# Antibody replacements against a lipoyl-binding domain-containing protein

The target was a lipoyl-binding domain-containing protein from Betaproteobacteria.

Target sequence: MHDVTLDPHLWLTLEAGDQARLERWLVSEGDVVHAGELLAQARLVHQTVDIAAPHAGVIESILVAAGERIARGAVLAQIVPL

Starting antibody Fv, numbered sequentially along each chain: VH: QVQLVQSGAEMKKPGSSVKVSCKASGGTSGSPRSDWVRQAPGQGLEWMGGIIRVVDLTKYAEKFQGRLTITADRATNTAYMELSSLRFEDTAIYYCARNLRRPGTGKLLAYWGQGTLVTVSS VL: DIVMTQSPLSLPVTPGEPASISCRSNQSVLLSPGHNRLNWYLQRPGQSPQVLIYFASRLYPGVPDRFSGSGSGTDFTLKISRVEAEDVGVYYCMQNTEYPYTFGPGTKVDIK

This is the structural model for those sequences.
């Protein structure tokens, strides 16, 4: 099981009160993905950040909806390796 | 919109096997999981296992390991469970359930079949 | 296995009154900040379970807003602000944080 998260280093660049939001998903639960495949995009203030698959596998669960705020350390999705 | 229709009631003897089908029809039927939950008479709900249909990845509750088999046929959009070595305590209503595919629901089992009564008696 | 408990197991109600059902787990069902994998189902007499609440507090589309969920980690509550006759049935909490998925024992809500 591999957790998909927003890169922890991006949180270090944010000021107090700044928010990250899930902008869109390009995949759905049940999709097979390759390592590095673009899964989603997040919005950080004025910047869109790509969220890539950390490992190949099947998307078992997507926890954060499009438009939802991304909390620090949140698991966005989970991938089960094949 | 999405309907899960299960096969009919079964009368079985101890030691035999039962296979229950669950066909999805109507609406969007692309949800990847098919899970099975049973309910003994007057009792609560018990998750048995599930399958991620695209890759045939199965998970089983330990108590059913070795006698429960969950399969899926993508061409007919049908999931199956087969329970072998039946015992009197396996008398229950067996439900199939499927998740929403919508991102942000976290594999929520939102669609449920009508249930299939399996009675195990001598 | 994560053991789920519920209180009360039987809850007689009068229509129009509030109702509250507690659910507890022996392990945290908090997957990540803001995402408790705790769901609430209603099973009306003779029917299949239907989902009311997911992620502890999120109302499933089409479910009346008199239903609400709260809690985090190991302690959760389902509330009905004003019980209606159609709310009679057995309420189950359920965790899908880790396998095997487990349900609470159920709370039977009946009209007094």
């Amino acid at each position: 099981m591999h957790d998909v998260t927003l890169d922890p280093h991006l949180w270090l660049t944010l000021e107090a009160g700044d928010q990250a939001r899930l902008e869109r998903w390009l995949v759905s639960e049940g999709d097979v993905v390759h390592a590095g495949e673009l899964l989603a995009q997040a919005r950080l203030v004025h910047q869109t950040v790509d969220i890539a698959a950390p490992h190949a596998g099947v998307i078992e669960s997507i926890l954060v909806a499009a438009g939802e705020r991304i909390a620090r350390g949140a698991v966005l999705a989970q991938i089960v390796p094949l | 919109q999405v309907q899960l229709v299960q096969s009919g009631a079964e009368m079985k003897k101890p030691g035999s096997s039962v296979k229950v089908s669950c066909k999805a029809s109507g609406g969007t039927s692309g949800s990847p999981r098919s899970d099975w939950v049973r309910q003994a008479p007057g009792q609560g709900l018990e998750w048995m296992g599930g399958i991620i249909r695209v890759v045939d990845l199965t998970k089983y509750a330990e108590k059913f390991q070795g006698r429960l088999t969950i399969t899926a046929d993508r061409a007919t959009n049908t999931a199956y469970m087969e329970l072998s070595s039946l015992r009197f305590e396996d008398t229950a209503i067996y439900y199939c359930a499927r998740n929403l595919r919508r991102p942000g629901t976290g594999k929520l089992l939102a669609y449920w079949g009508q249930g299939t009564l399996v009675t195990v008696s001598s | 296995d994560i053991v789920m408990t519920q209180s009360p197991l039987s809850l007689p109600v009068t229509p129009g009154e509030p109702a509250s059902i507690s659910c507890r787990s022996n392990q945290s069902v908090l997957l990540s900040p803001g995402h408790n994998r705790l769901n609430w189902y209603l099973q009306r007499p003779g029917q299949s379970p239907q989902v009311l609440i997911y992620f502890a507090s999120r109302l499933y589309p089409g479910v009346p807003d008199r239903f609400s969920g709260s809690g985090s980690g190991t302690d959760f509550t389902l509330k009905i602000s004003r019980v209606e006759a159609e709310d009679v049935g057995v309420y189950y909490c359920m965790q899908n944080t880790e396998y095997p998925y487990t349900f609470g024992p159920g709370t039977k809500v009946d009209i007094k």

All structures and binding outcomes were computed predictions, and none was measured.

## VH valine 54 to isoleucine, VH leucine 100 to phenylalanine, VL serine 32 to aspartate

When these replacements were applied, binding was predicted to weaken greatly. VL Ser32 had rested against target Ala74 and Val75, hydrogen-bonding to the latter's backbone, while both VH residues only grazed the target. Aspartate may have suited that close fit poorly, but the mutant had no reliable pose and no replacement was isolated.

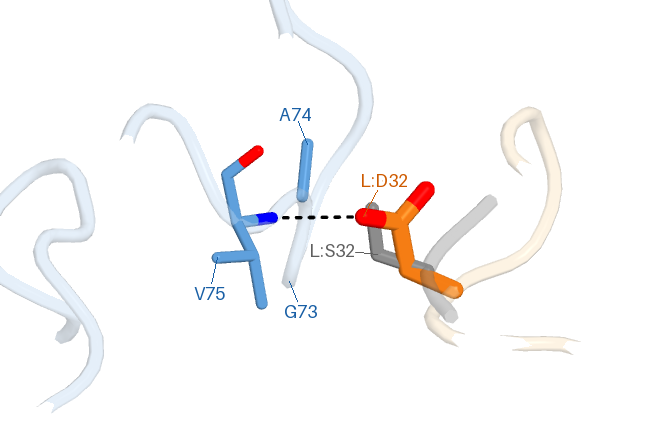
VL serine 32 (old side chain, gray) to aspartate (new, orange), with target Gly73, Ala74 and Val75 (blue). These views use one predicted model apiece and draw its polar contacts as dashes; a bond that most other predictions lack is treated as absent in the text.

## VL proline 33 to leucine

Within the binder, this replacement sharply decreased predicted affinity. VL Pro33 had lain against target Ala71, and its rigid ring may also have shaped CDR-L1. The leucine mutant could not be placed with confidence.

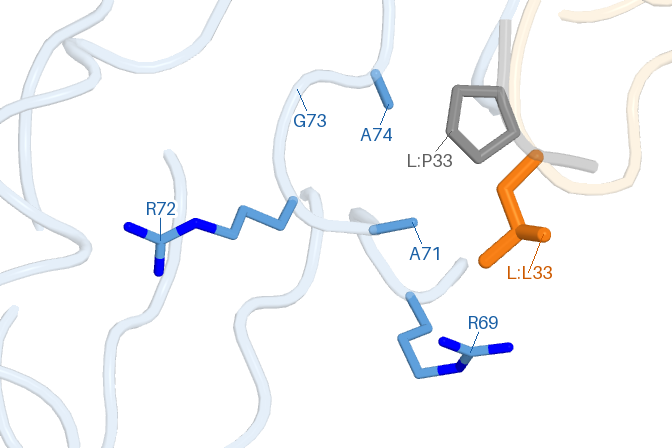
VL proline 33 to leucine, near target Ala71, Arg72 and Gly73.

## VH glycine 104 to isoleucine, VH threonine 105 to tyrosine, VL histidine 35 to isoleucine

These replacements made predicted binding far weaker. Both VH residues had hydrogen-bonded, backbone to backbone, with target Ile62, and VL His35 had bonded to target Leu63 and Glu68. No dependable pose emerged, leaving crowding in CDR-H3 and loss of histidine's polar contacts as possible causes.

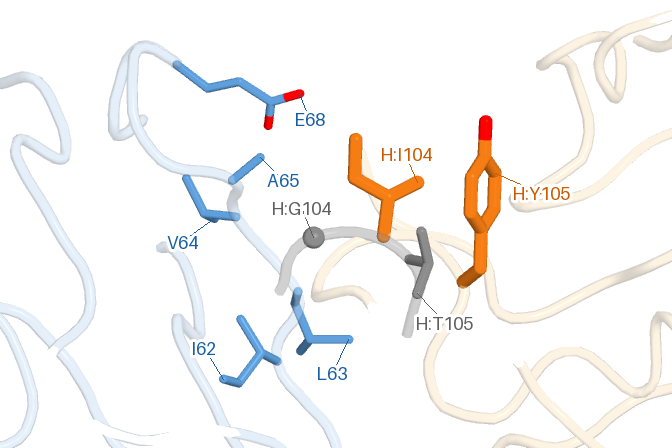
VH glycine 104 to isoleucine and threonine 105 to tyrosine, near target Ile62 through Ala65.

## VL proline 33 to serine

In this mutant, predicted recognition was far poorer than in the template, still the starting design, and the pose was uncertain. Neither small, polar serine nor greasy leucine could substitute beside target Ala71, suggesting that proline's backbone constraint mattered.

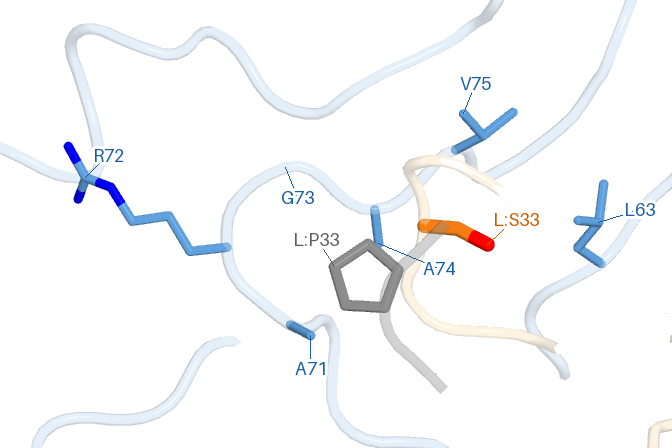
VL proline 33 to serine, laid onto the earlier design's pose near target Ala71 and Gly73.

## VL arginine 37 to methionine

If this replacement was made, binding was expected to be better. Arginine had hydrogen-bonded to target Ser61 and Gln78, whereas methionine lay against target Leu63. A nonpolar partner for that leucine apparently outweighed those bonds and a few contacts lost elsewhere. This mutant became the template.

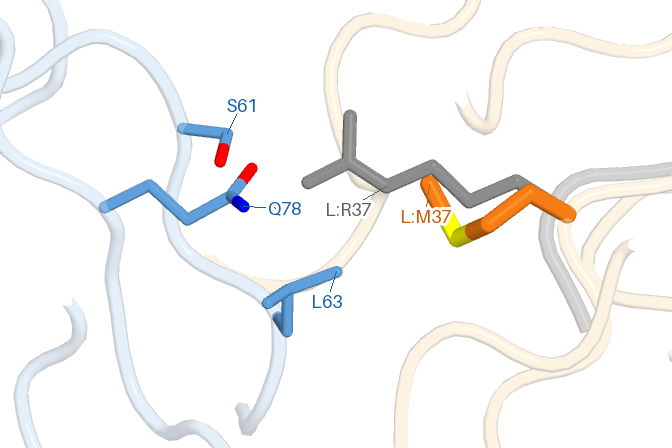
VL arginine 37 to methionine, with target Ser61, Leu63 and Gln78.

## VL tyrosine 99 to threonine

VL tyrosine 99 was changed to threonine. The predicted outcome was little change, and the template kept tyrosine. The shorter residue lost the hydrogen bond to target Glu60, and the salt bridge from VH Lys107 to that glutamate also disappeared. Neither contact seemed essential here.

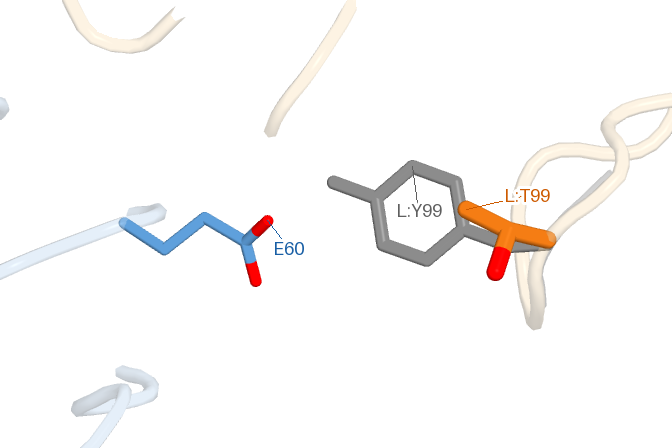
VL tyrosine 99 to threonine, with target Glu60.

## VL leucine 31 to asparagine

When asparagine was introduced, binding was predicted to weaken greatly. VL Leu31 had nestled against target Leu63, but asparagine only brushed target Leu63, Val75 and Gln78. A polar amide probably covered this largely hydrophobic patch poorly.

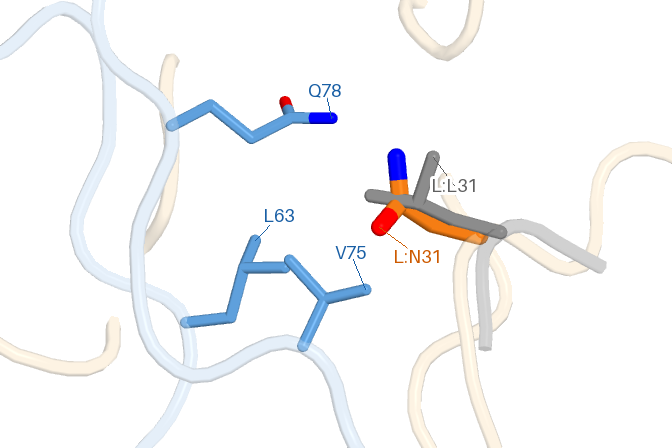
VL leucine 31 to asparagine, with target Leu63, Val75 and Gln78.

## VH threonine 105 to valine, VL histidine 35 to arginine

Together, these replacements increased predicted affinity, and both entered the template. VL Arg35 kept histidine's hydrogen bond to the target Leu63 backbone and traded packing there for a salt bridge with target Glu68. VH Val105 made a backbone hydrogen bond with target Ile62, which threonine by then only grazed. Either gain could have been responsible.

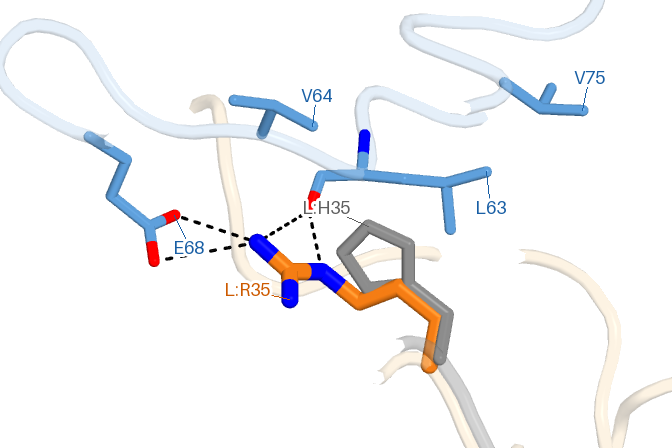
VL histidine 35 to arginine, with target Leu63 and Glu68.

## VH glycine 106 to serine

This replacement made predicted binding far weaker. Glycine had paired its backbone with that of target Ile62. Serine hydrogen-bonded to target Glu29 and the Ile62 backbone, but the pairing of backbones was gone, as was the contact between VL Phe55 and target Leu63. Even a small side chain may have displaced the loop, despite adding contacts.

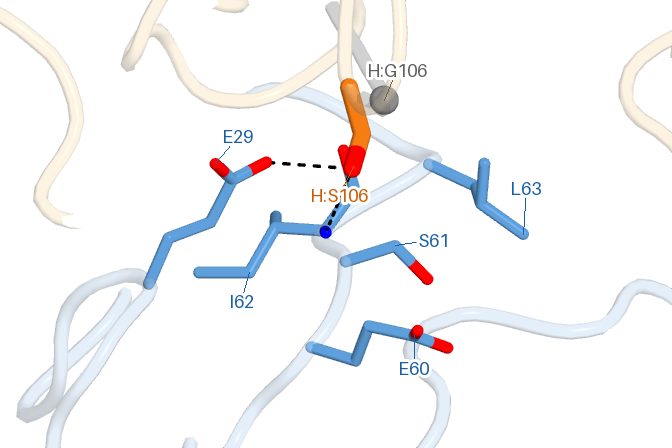
VH glycine 106 to serine, with target Glu29, Ser61 and Ile62.

## VH proline 32 to valine, VH arginine 33 to glycine, VL serine 32 to leucine

In this mutant, predicted recognition was far poorer than in the template. VH Pro32 had touched target Glu29 and Gly30, VH Arg33 had formed a salt bridge with target Glu60, and VL Ser32 had bonded to target Val75. Lost charge or added bulk could have mattered, but no trustworthy pose showed which.

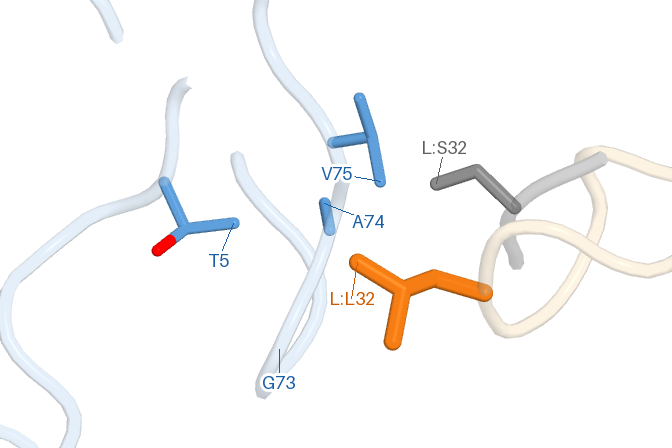
VL serine 32 to leucine, near target Gly73, Ala74 and Val75.

## VH glycine 104 to arginine, VL arginine 58 to lysine

If both replacements were made, binding was expected to be much poorer. VH Arg104 touched target Ile62 without glycine's backbone hydrogen bond, and VH Pro103 lost contact with target Trp25 and Ile62. VL Lys58, positive but shorter than arginine, lost the salt bridge to target Glu68. The two effects could not be separated.

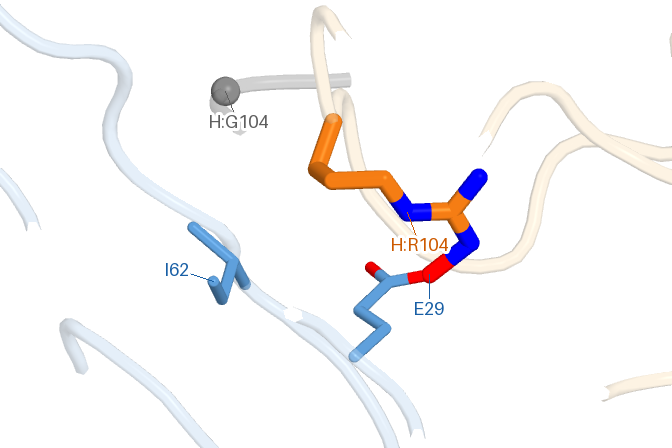
VH glycine 104 to arginine near target Glu29 and Ile62, with the old binder laid onto the new pose.

## VH proline 32 to histidine, VH valine 54 to tyrosine, VH leucine 57 to phenylalanine

These three replacements were made together. The predicted outcome was an improvement, and all joined the template. VH His32 kept proline's contacts with target Glu29 and Gly30 and added a hydrogen bond to the target Glu60 backbone. VH Phe57 covered target Val80 as leucine had, while VH Tyr54 found no lasting contact. The new bond was a plausible contributor, though never isolated.

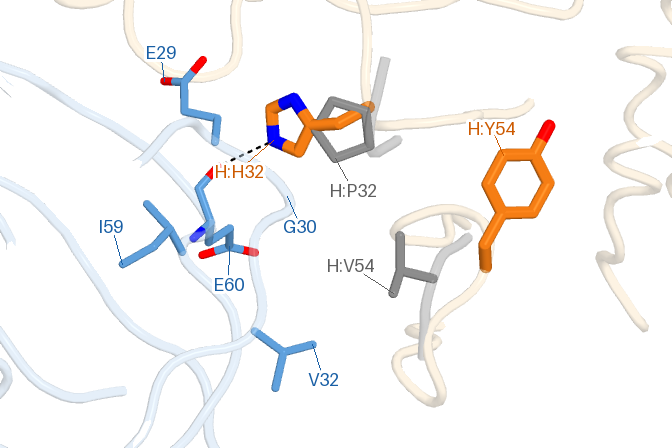
VH proline 32 to histidine and valine 54 to tyrosine, near target Glu29, Gly30, Val32 and Glu60.

## VH glycine 106 to aspartate, VL methionine 37 to serine

When this pair was applied, binding was predicted to weaken greatly, and no reliable pose was found. Aspartate may have disturbed glycine's backbone pairing with target Ile62 and repelled target Glu29. Serine was probably too short to replace methionine against target Leu63.

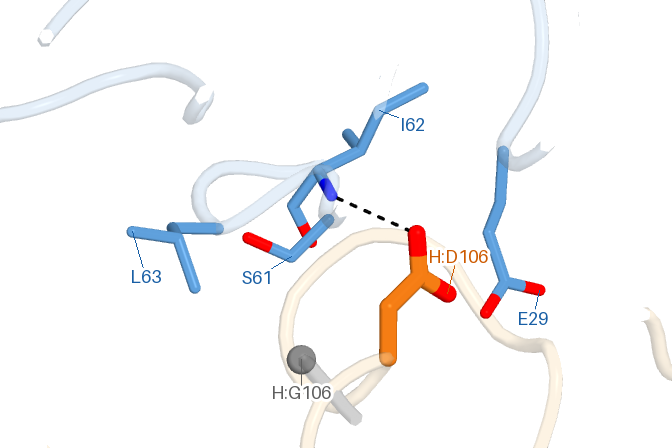
VH glycine 106 to aspartate, near target Glu29, Ser61 and Ile62.

## VH arginine 33 to asparagine, VH lysine 107 to asparagine

Within VH, these replacements sharply decreased predicted affinity. Both original residues had formed salt bridges with target Glu60, which the short, neutral asparagines hardly reached. VH Lys59 bridged to that glutamate instead, apparently without making up the loss.

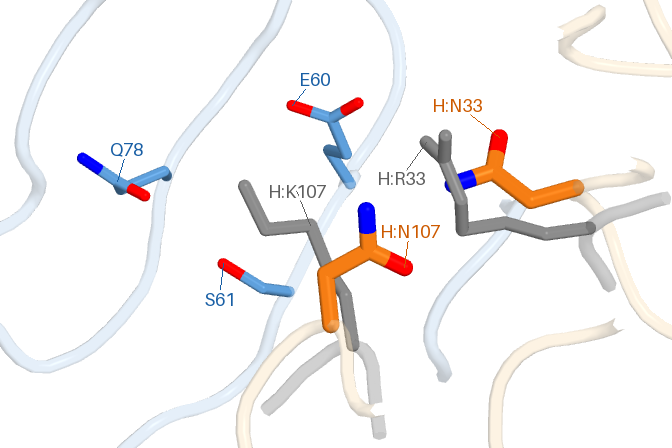
VH arginine 33 and lysine 107 to asparagine, with target Glu60, Ser61 and Gln78.

## VH phenylalanine 57 to leucine, VH valine 105 to threonine, VL arginine 35 to histidine

These returns to starting residues made predicted binding weaker. VL His35 kept the bond to the target Leu63 backbone but lacked the salt bridge with target Glu68. Before and after, VH position 57 contacted target Val80 and VH position 105 only grazed target Ile62, so valine's earlier backbone bond had not persisted. This pointed tentatively to VL Arg35, although other contacts also shifted.

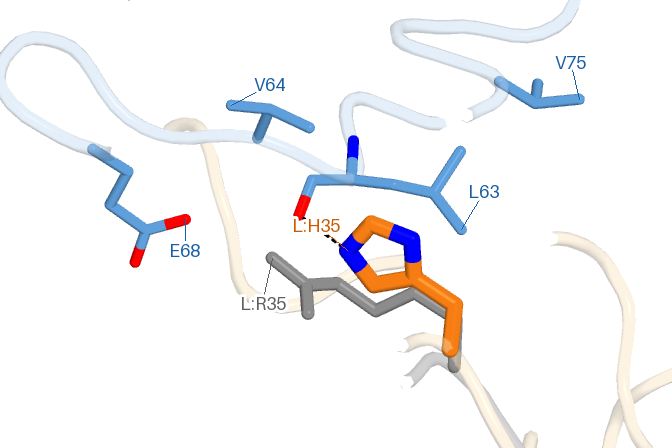
VL arginine 35 to histidine, with target Leu63 and Glu68.

## VH arginine 33 to tryptophan, VH glycine 104 to threonine, VL arginine 58 to serine

In this mutant, predicted recognition was far poorer than in the template. The arginines' salt bridges with target Glu60 and Glu68 vanished. VH Trp33 leaned on target Glu29, and VH Thr104 bonded to target Ser28 and Glu29 in place of Ile62, suggesting a displaced loop.

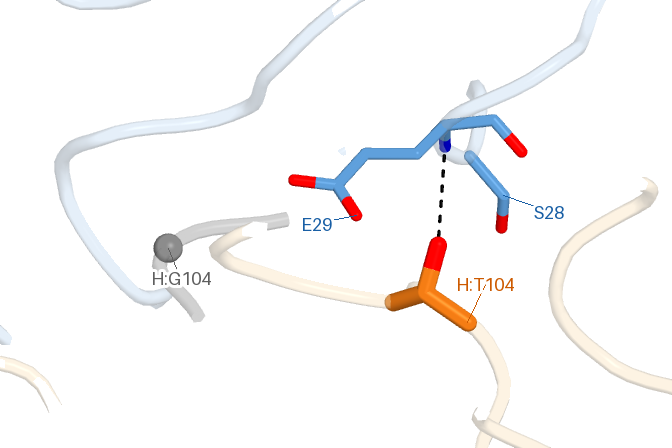
VH glycine 104 to threonine near target Ser28 and Glu29, with the old binder laid onto the new pose.

## VH arginine 101 to asparagine, VH proline 103 to isoleucine, VH glycine 106 to aspartate

If all three replacements were made, binding was expected to be much poorer. VH Asn101 lost arginine's salt bridge with target Asp31, and VH Ile103 lost proline's contact with target Ile62. VH Asp106 sat near the like charge of target Glu29, and both backbone bonds to target Ile62 disappeared. Charge and loop shape probably both suffered.

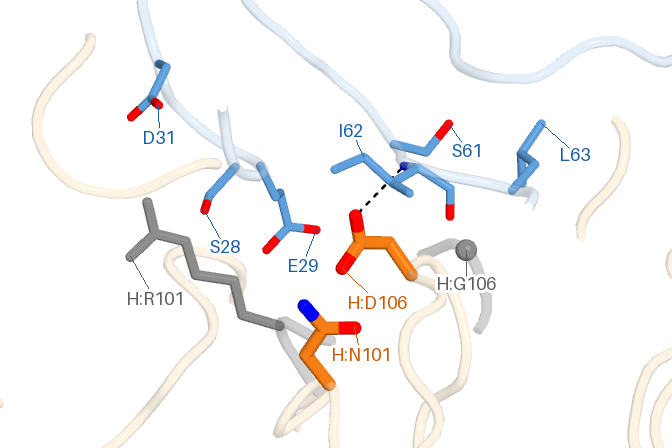
VH arginine 101 to asparagine and glycine 106 to aspartate, near target Glu29, Asp31 and Ile62.

## The final design and what the predictions favored

The best design was predicted to bind far better than the start, with a confidently modelled interface. It carried VH His32, Tyr54, Phe57 and Val105, with VL Arg35 and Met37.

Final sequences: VH: QVQLVQSGAEMKKPGSSVKVSCKASGGTSGSHRSDWVRQAPGQGLEWMGGIIRYVDFTKYAEKFQGRLTITADRATNTAYMELSSLRFEDTAIYYCARNLRRPGVGKLLAYWGQGTLVTVSS VL: DIVMTQSPLSLPVTPGEPASISCRSNQSVLLSPGRNMLNWYLQRPGQSPQVLIYFASRLYPGVPDRFSGSGSGTDFTLKISRVEAEDVGVYYCMQNTEYPYTFGPGTKVDIK

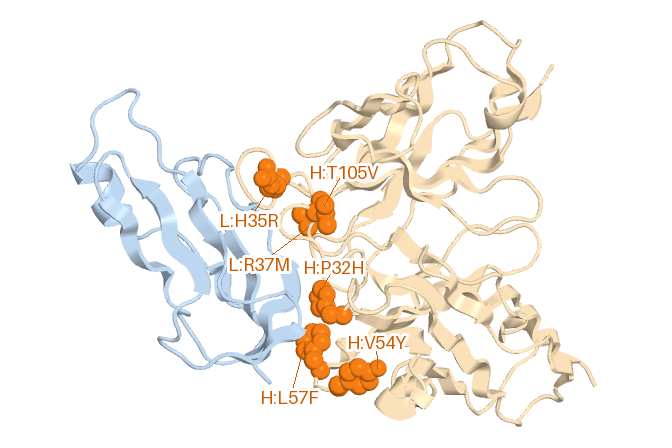
The final complex, with the target pale blue, the binder pale orange and side chains differing from the start as orange spheres.

The predictions favored glycines at VH 104 and 106, pairing with the backbone of target Ile62. Around them, long positive side chains met the target's acids: VH Arg33 and Lys107 at Glu60, VH Arg101 at Asp31, and VL Arg35 and Arg58 at Glu68. Much of this evidence came from combined replacements.

Target Leu63 was best served by nonpolar VL Leu31 and Met37, alongside VL Phe55, with proline retained at VL 33. The favored design also placed small VL Ser32 beside target Val75, hydrogen-bonding VH His32 at the target Glu60 backbone, and hydrophobic VH Phe57 over target Val80.

The predictions argued against adding side chains to the two glycines, removing the positive charges, placing an acid near target Glu29, or swapping the nonpolar partners of target Leu63 for short polar residues.